The binder covers a surface of human barrier-to-autointegration factor-like protein made up of a largely nonpolar helical patch, a loop near the N-terminus, and the aromatic and aliphatic side chains of the C-terminal end. It is an 88-residue minibinder that meets this surface with its second and third helices and the loop between them. All structures and outcomes here are computed predictions, and none comes from an experiment.

Target sequence: MDNMSPRLRAFLSEPIGEKDVCWVDGISHELAINLVTKGINKAYILLGQFLLMHKNEAEFQRWLICCFGATECEAQQTSHCLKEWCACFL

Starting binder sequence: NARAEILAEGDRLSGGLEADEYRRRFNDLRKRLFDLAEVELDAVKAAKPPGEPYTGQEIDDVLKPYVKVELQLHAMQNALVAAAEARS

Predicted complex (target, then binder):
């Protein structure tokens, strides 16, 4: 049974490259605006933050919620997307 | 320098390998590439005062060269896999 969203599947199907941050599953339009305002405009920059937190999903989710106004659902989707990317490519 | 070595290994792969062998070789190169990137991120983090957050610019400065190599490796892989699949 494949419960992977099309957006997550698309993100995992290519190199991370220089994709805009909005390509990361879970990043809504409003959340993307907040991230870009703080200089996090590329998916690889958001990945870098996740790696700096040692792939700690709870810490990463709290950071998104507290600093960028993510909903819990958005934060969970985003951390899952990055964790899956790491599992596939790290 | 280590990034250049990874890229050179991809560039030196023999022609005529099977598509799955190219996939394996490039997967290993990408893993090595991001292992190096993670080490560099950790080293920069270790140099910052405790509790001081990274800026997007600091992360960008560290990761951008690695992502560029990732894209180059992807292009090499695609070309070699396509040629291999055309032969089989």
């Amino acid at each position: 049974m494949d419960n992977m969203s099309p957006r997550l599947r698309a993100f995992l199907s290519e190199p991370i490259g220089e994709k805009d941050v909005c390509w990361v599953d879970g990043i809504s339009h409003e959340l993307a605006i907040n991230l870009v305002t703080k200089g996090i405009n590329k998916a690889y920059i958001l990945l870098g933050q996740f790696l700096l937190m040692h792939k700690n999903e709870a810490e990463f989710q709290r950071w998104l919620i507290c600093c960028f106004g993510a909903t819990e659902c958005e934060a969970q989707q985003t951390s899952h997307c990055l964790k899956e990317w790491c599992a596939c490519f790290l | 320098n280590a990034r250049a070595e990874i890229l050179a290994e991809g560039d030196r792969l023999s022609g005529g390998l099977e598509a799955d062998e190219y996939r394996r070789r490039f997967n290993d190169l990408r893993k090595r590439l991001f292992d190096l990137a993670e080490v560099e991120l950790d080293a920069v983090k270790a140099a910052k005062p405790p509790g001081e957050p990274y800026t997007g610019q600091e992360i960008d400065d560290v990761l951008k060269p690695y992502v560029k190599v990732e894209l180059q490796l992807h292009a090499m892989q695609n070309a070699l896999v396509a040629a291999a699949e055309a032969r089989s």

Each variant is made from the working design, the best so far, and compared with it. All substitutions are in the binder, and target residues are marked as such.

Q: What does K31I, in helix 2, do to the starting design?

A: It is predicted to be damaging. Lys31 only grazes target Phe89 and Leu90, whereas isoleucine settles against that phenylalanine. Elsewhere, Lys45 loses its hold on target Leu52. A β-branched side chain may suit this helical position less well than a long, flexible one. The start remains the working design.

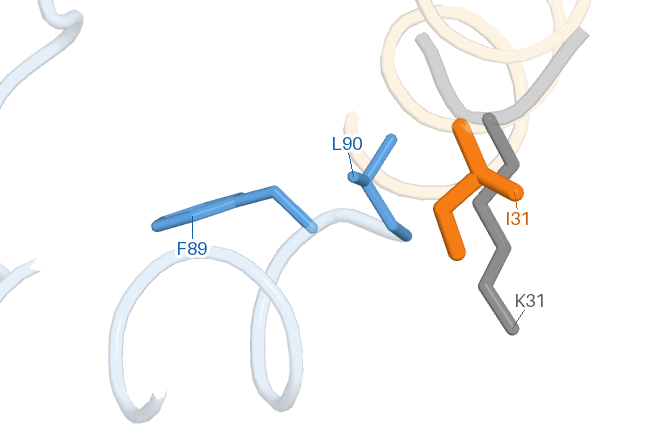
K31I beside target Phe89 and Leu90, with the old side chain gray, the new one orange and target residues blue. Dashes in these pictures mark polar contacts in a single prediction; the discussion ignores those that don't recur across predictions.

Q: How does L63M, in helix 3, fare?

A: The substitution is predicted to be tolerated, without gain, and is not kept. Leu63 rests on target Tyr44, and methionine also reaches target Leu47 and Gly48. However, Leu41 parts from target Leu51 and Leu52, which may offset the wider contact.

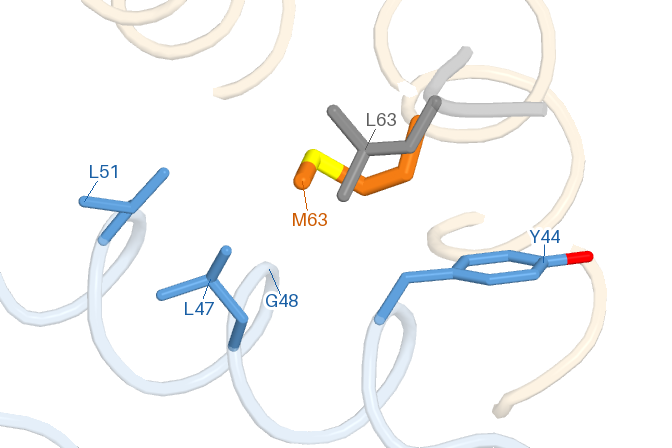
L63M with target Tyr44, Leu47, Gly48 and Leu51.

Q: What follows from E38R+D42E+K64E, spanning helices 2 and 3?

A: Together they are predicted to be harmless but no better, so none is retained. Arg38 sits near the like charge of target Lys55, as Glu64 does near target Glu18, while Glu42 only brushes the surface. Glu70 also loses its hydrogen bonds to the target backbone. The separate effects cannot be untangled.

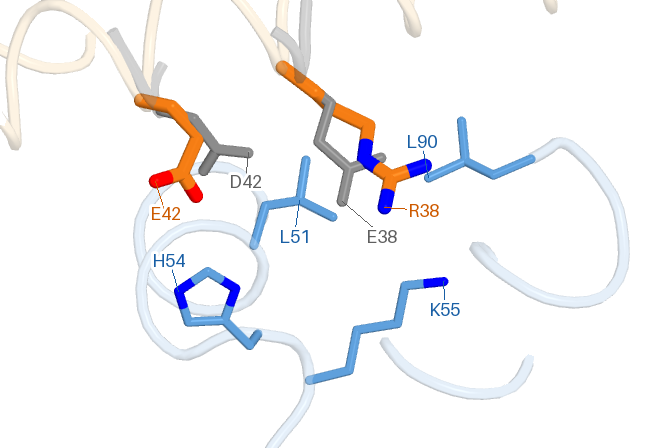
E38R+D42E near target Leu51, His54, Lys55 and Leu90.

Q: What is the effect of E70G, in helix 3?

A: This variant is predicted to be harmful and is set aside. Glu70 lies against target Pro15 and hydrogen-bonds to the backbone of target Ile16 and Gly17, while glycine makes no lasting contact. The lost contacts could matter, but so could glycine's tendency to loosen a helix.

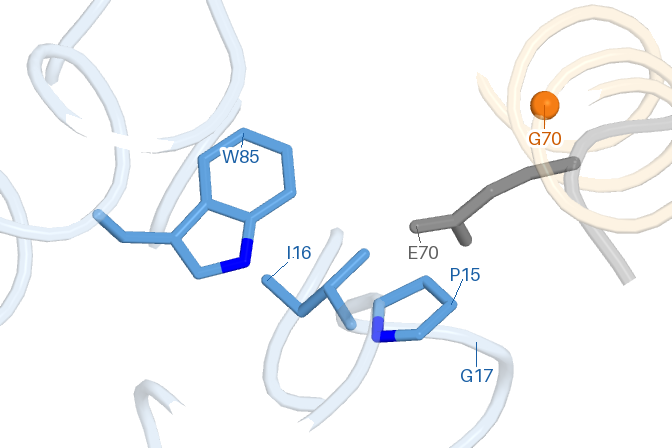
E70G with target Pro15, Ile16, Gly17 and Trp85.

Q: How does I59F, also in helix 3, compare?

A: Phenylalanine is predicted to be damaging, so Ile59 stays. Both side chains touch target Ile45, Gly48, Gln49 and Leu52, but with the ring present, Leu41 loses target Leu51 and Leu52, and Lys45 loses a hydrogen bond. The extra bulk may push that part of helix 2 away.

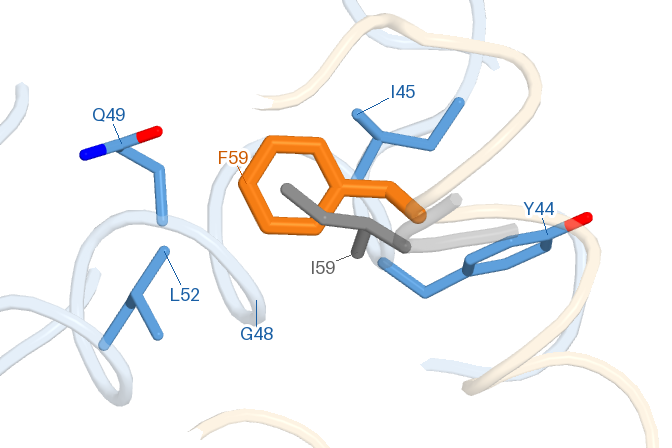
I59F among target Tyr44, Ile45, Gly48, Gln49 and Leu52.

Q: What comes of K31R+Y54L+K64E, in helix 2, the loop and helix 3 respectively?

A: The combination is predicted to be advantageous and becomes the working design. Arg31 lies against target Leu90, which lysine only grazed, and Leu54 keeps the tyrosine's contact with target Leu52 using a smaller side chain. Glu64 sits near the like charge of target Glu18. Better nonpolar fit may outweigh that repulsion, but no single substitution can be credited.

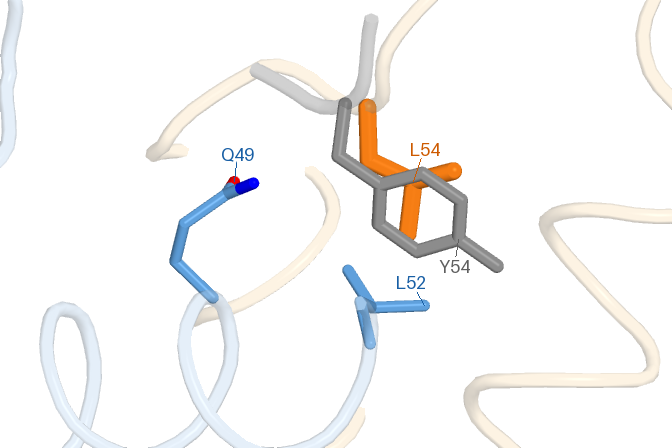
Y54L beside target Gln49 and Leu52.

Q: What does D42E, in helix 2, do on its own?

A: It is predicted to be helpful and is carried forward. Aspartate skims target Leu52 and His54, and glutamate adds only a glancing approach to target Leu51, so the contacts do not explain the gain. Glutamate's greater preference for helices is one possible reason.

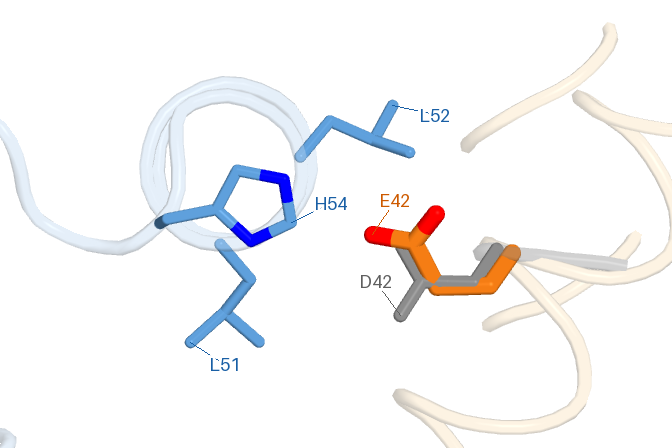
D42E near target Leu51, Leu52 and His54.

Q: How does the working design respond to H74S, in helix 3?

A: Serine is predicted to be tolerated, with no advantage, and His74 is retained. Either residue touches target Pro15, which suggests that this contact does not need a ring.

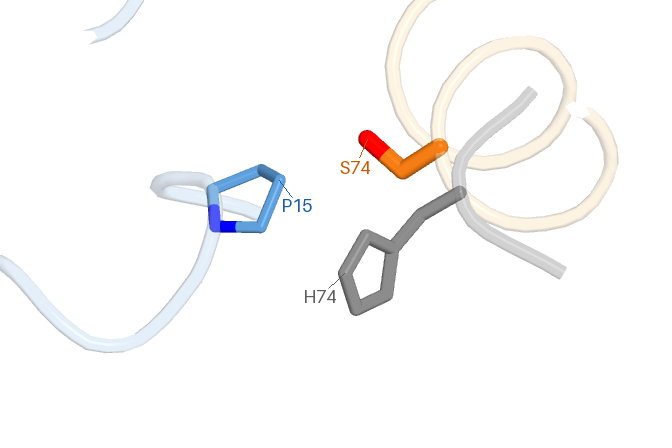
H74S beside target Pro15.

Q: What happens with R12K+E70A+L71E, in helices 1 and 3?

A: The set is predicted to be harmless, though it brings no gain and is not adopted. Neither residue at position 12 makes steady contact with the target. Ala70 gives up all of glutamate's contacts, while Glu71 keeps target Gly17 but loses target Glu18. Since alanine favors helices, the earlier cost of glycine may reflect flexibility more than missing hydrogen bonds, although new bonds elsewhere could be compensating here.

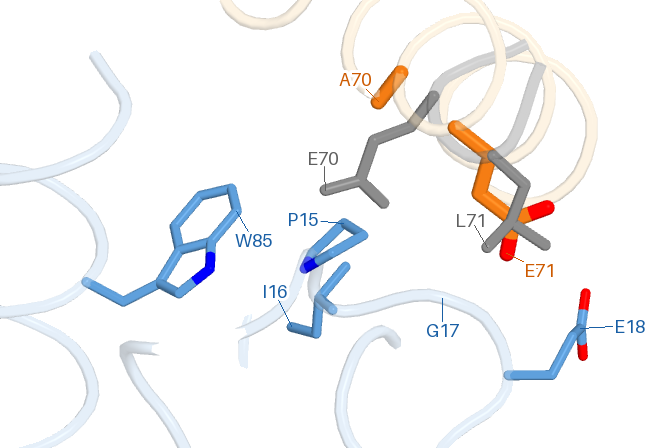
E70A+L71E with target Pro15, Ile16, Gly17, Glu18 and Trp85.

Q: Where does N27K, in helix 2, leave the design?

A: It is predicted to be slightly advantageous and joins the working design. Asn27 has no stable partner on the target. The longer lysine hydrogen-bonds to the backbone of target Ala87 and lies along target Phe89 and Leu90. A hydrocarbon stem with a charged tip plausibly suits this mix of nonpolar side chains and backbone oxygens.

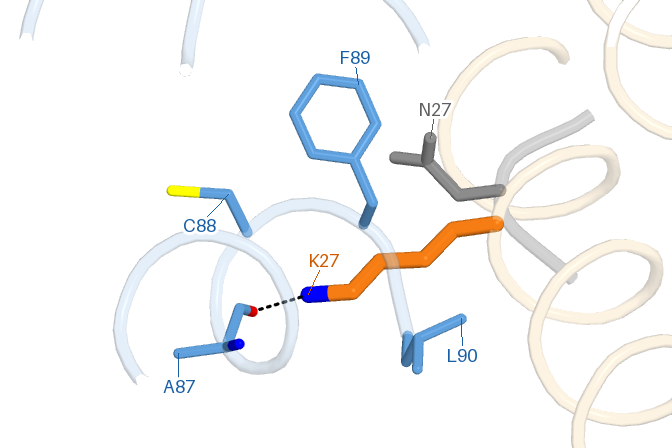
N27K near target Ala87, Cys88, Phe89 and Leu90.

Q: What about L71E alone, in helix 3?

A: This change is predicted to be tolerated, leaving the design about level, and Leu71 stays. Leucine touches target Pro15 and Gly17, while glutamate keeps only the latter. Glu70 also loses its hydrogen bond to target Gly17. A nonpolar side chain therefore seems optional at position 71.

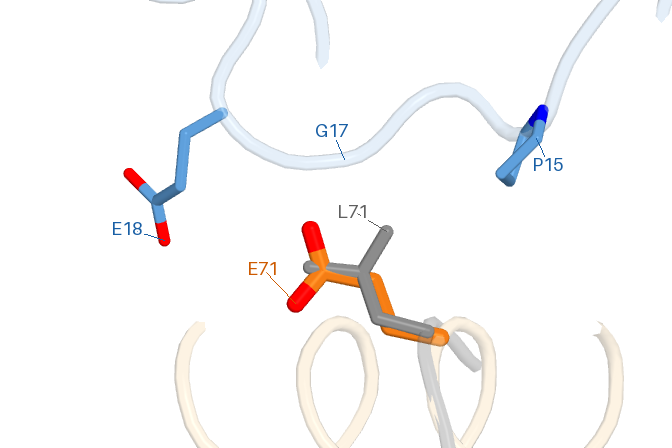
L71E with target Pro15, Gly17 and Glu18.

Q: How does D60S, in helix 3, turn out?

A: The swap is predicted to be harmless, without improving anything, so Asp60 remains. Like aspartate, serine hydrogen-bonds to target Tyr44 and contacts both it and target Ile45. A small hydrogen-bonding group appears sufficient, with or without a charge.

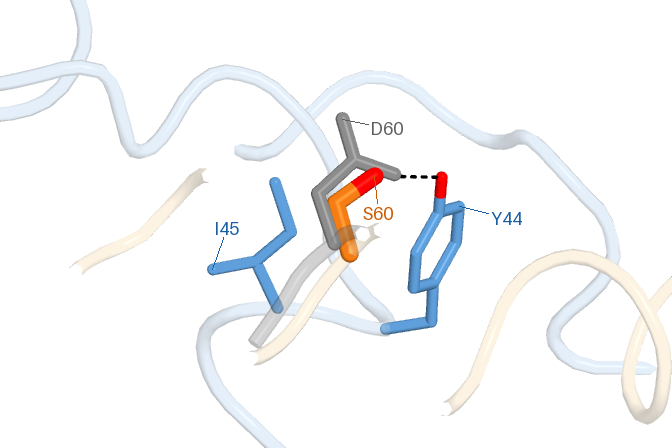
D60S beside target Tyr44 and Ile45.

Q: What does L63M do in the present working design?

A: Here it is predicted to be helpful, and it is kept. As before, methionine extends leucine's contact with target Tyr44 to target Leu47 and Gly48. This time Phe34 also gains target Leu51, Glu38 hydrogen-bonds to target His54, and Val67 reaches target Ile16, although Leu41 and Ile59 lose target Leu52. Because methionine's own partners are the same in both variants, the different outcome probably reflects the substitutions adopted in between.

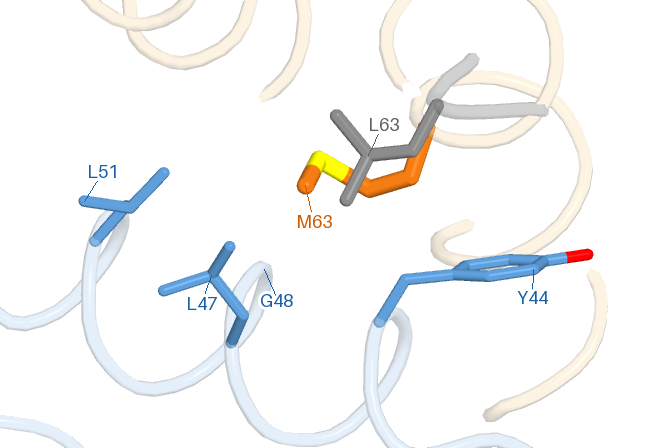
L63M among target Tyr44, Leu47, Gly48 and Leu51.

Q: What is the result of E70W, in helix 3?

A: Tryptophan is predicted to be harmful and is dropped. It keeps glutamate's contacts with target Pro15 and Trp85, but trades the bonds to target Ile16 and Gly17 for packing and a backbone hydrogen bond at target Phe89. Lys27 and Arg30 both stop resting on that phenylalanine, which suggests that the large ring crowds them out.

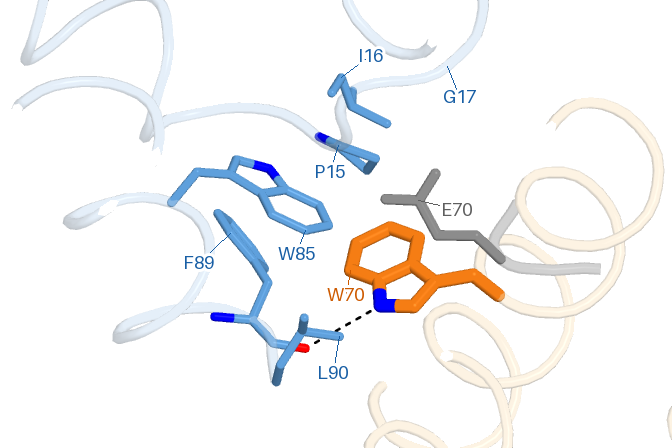
E70W with target Pro15, Ile16, Gly17, Trp85 and Phe89.

Q: And E70V, at the same position?

A: Valine is predicted to be tolerated, with no benefit, so Glu70 stays. It only grazes target Pro15 and makes none of glutamate's hydrogen bonds. Taken with alanine, this suggests that those bonds are dispensable, and that glycine and tryptophan suffer from flexibility and bulk respectively.

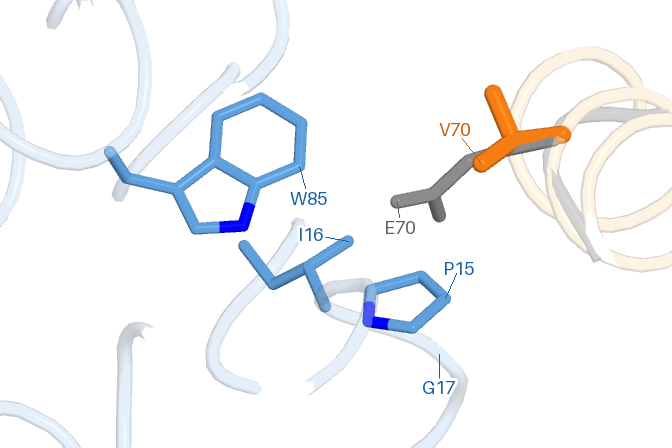
E70V near target Pro15, Ile16, Gly17 and Trp85.

The best design overall carries N27K+K31R+D42E+Y54L+L63M+K64E. It is predicted to be far better than the start, and its interface is modelled with confidence.

Final binder sequence: NARAEILAEGDRLSGGLEADEYRRRFKDLRRRLFDLAEVELEAVKAAKPPGEPLTGQEIDDVMEPYVKVELQLHAMQNALVAAAEARS

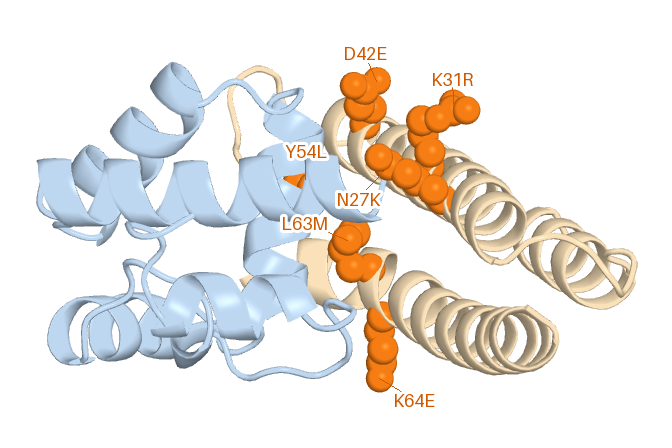
The final complex, with the target pale blue, the binder pale orange and side chains that differ from the start as orange spheres.

For this target, the predictions favor a nonpolar center of well-fitted side chains. Binder Ile59, Met63 and Val67 cover the patch around target Tyr44 and Gly48, with isoleucine preferred to phenylalanine at 59 and methionine helping at 63 only in the later setting. Binder Phe34, never varied, bridges target Leu47, Leu51, Trp85 and Leu90, while binder Leu54 covers target Leu52.

Around that center, they favor long, basic side chains facing the target's C-terminal end: lysine at binder position 27, slightly, and arginine at 31, though only as part of a combination. Glutamate is preferred to aspartate at 42, near target His54, and a small hydrogen-bonding residue serves at 60. Binder positions 70, 71 and 74, facing the loop around target Pro15, accept more variety. The choices to avoid are isoleucine at 31, phenylalanine at 59, and glycine or tryptophan at 70.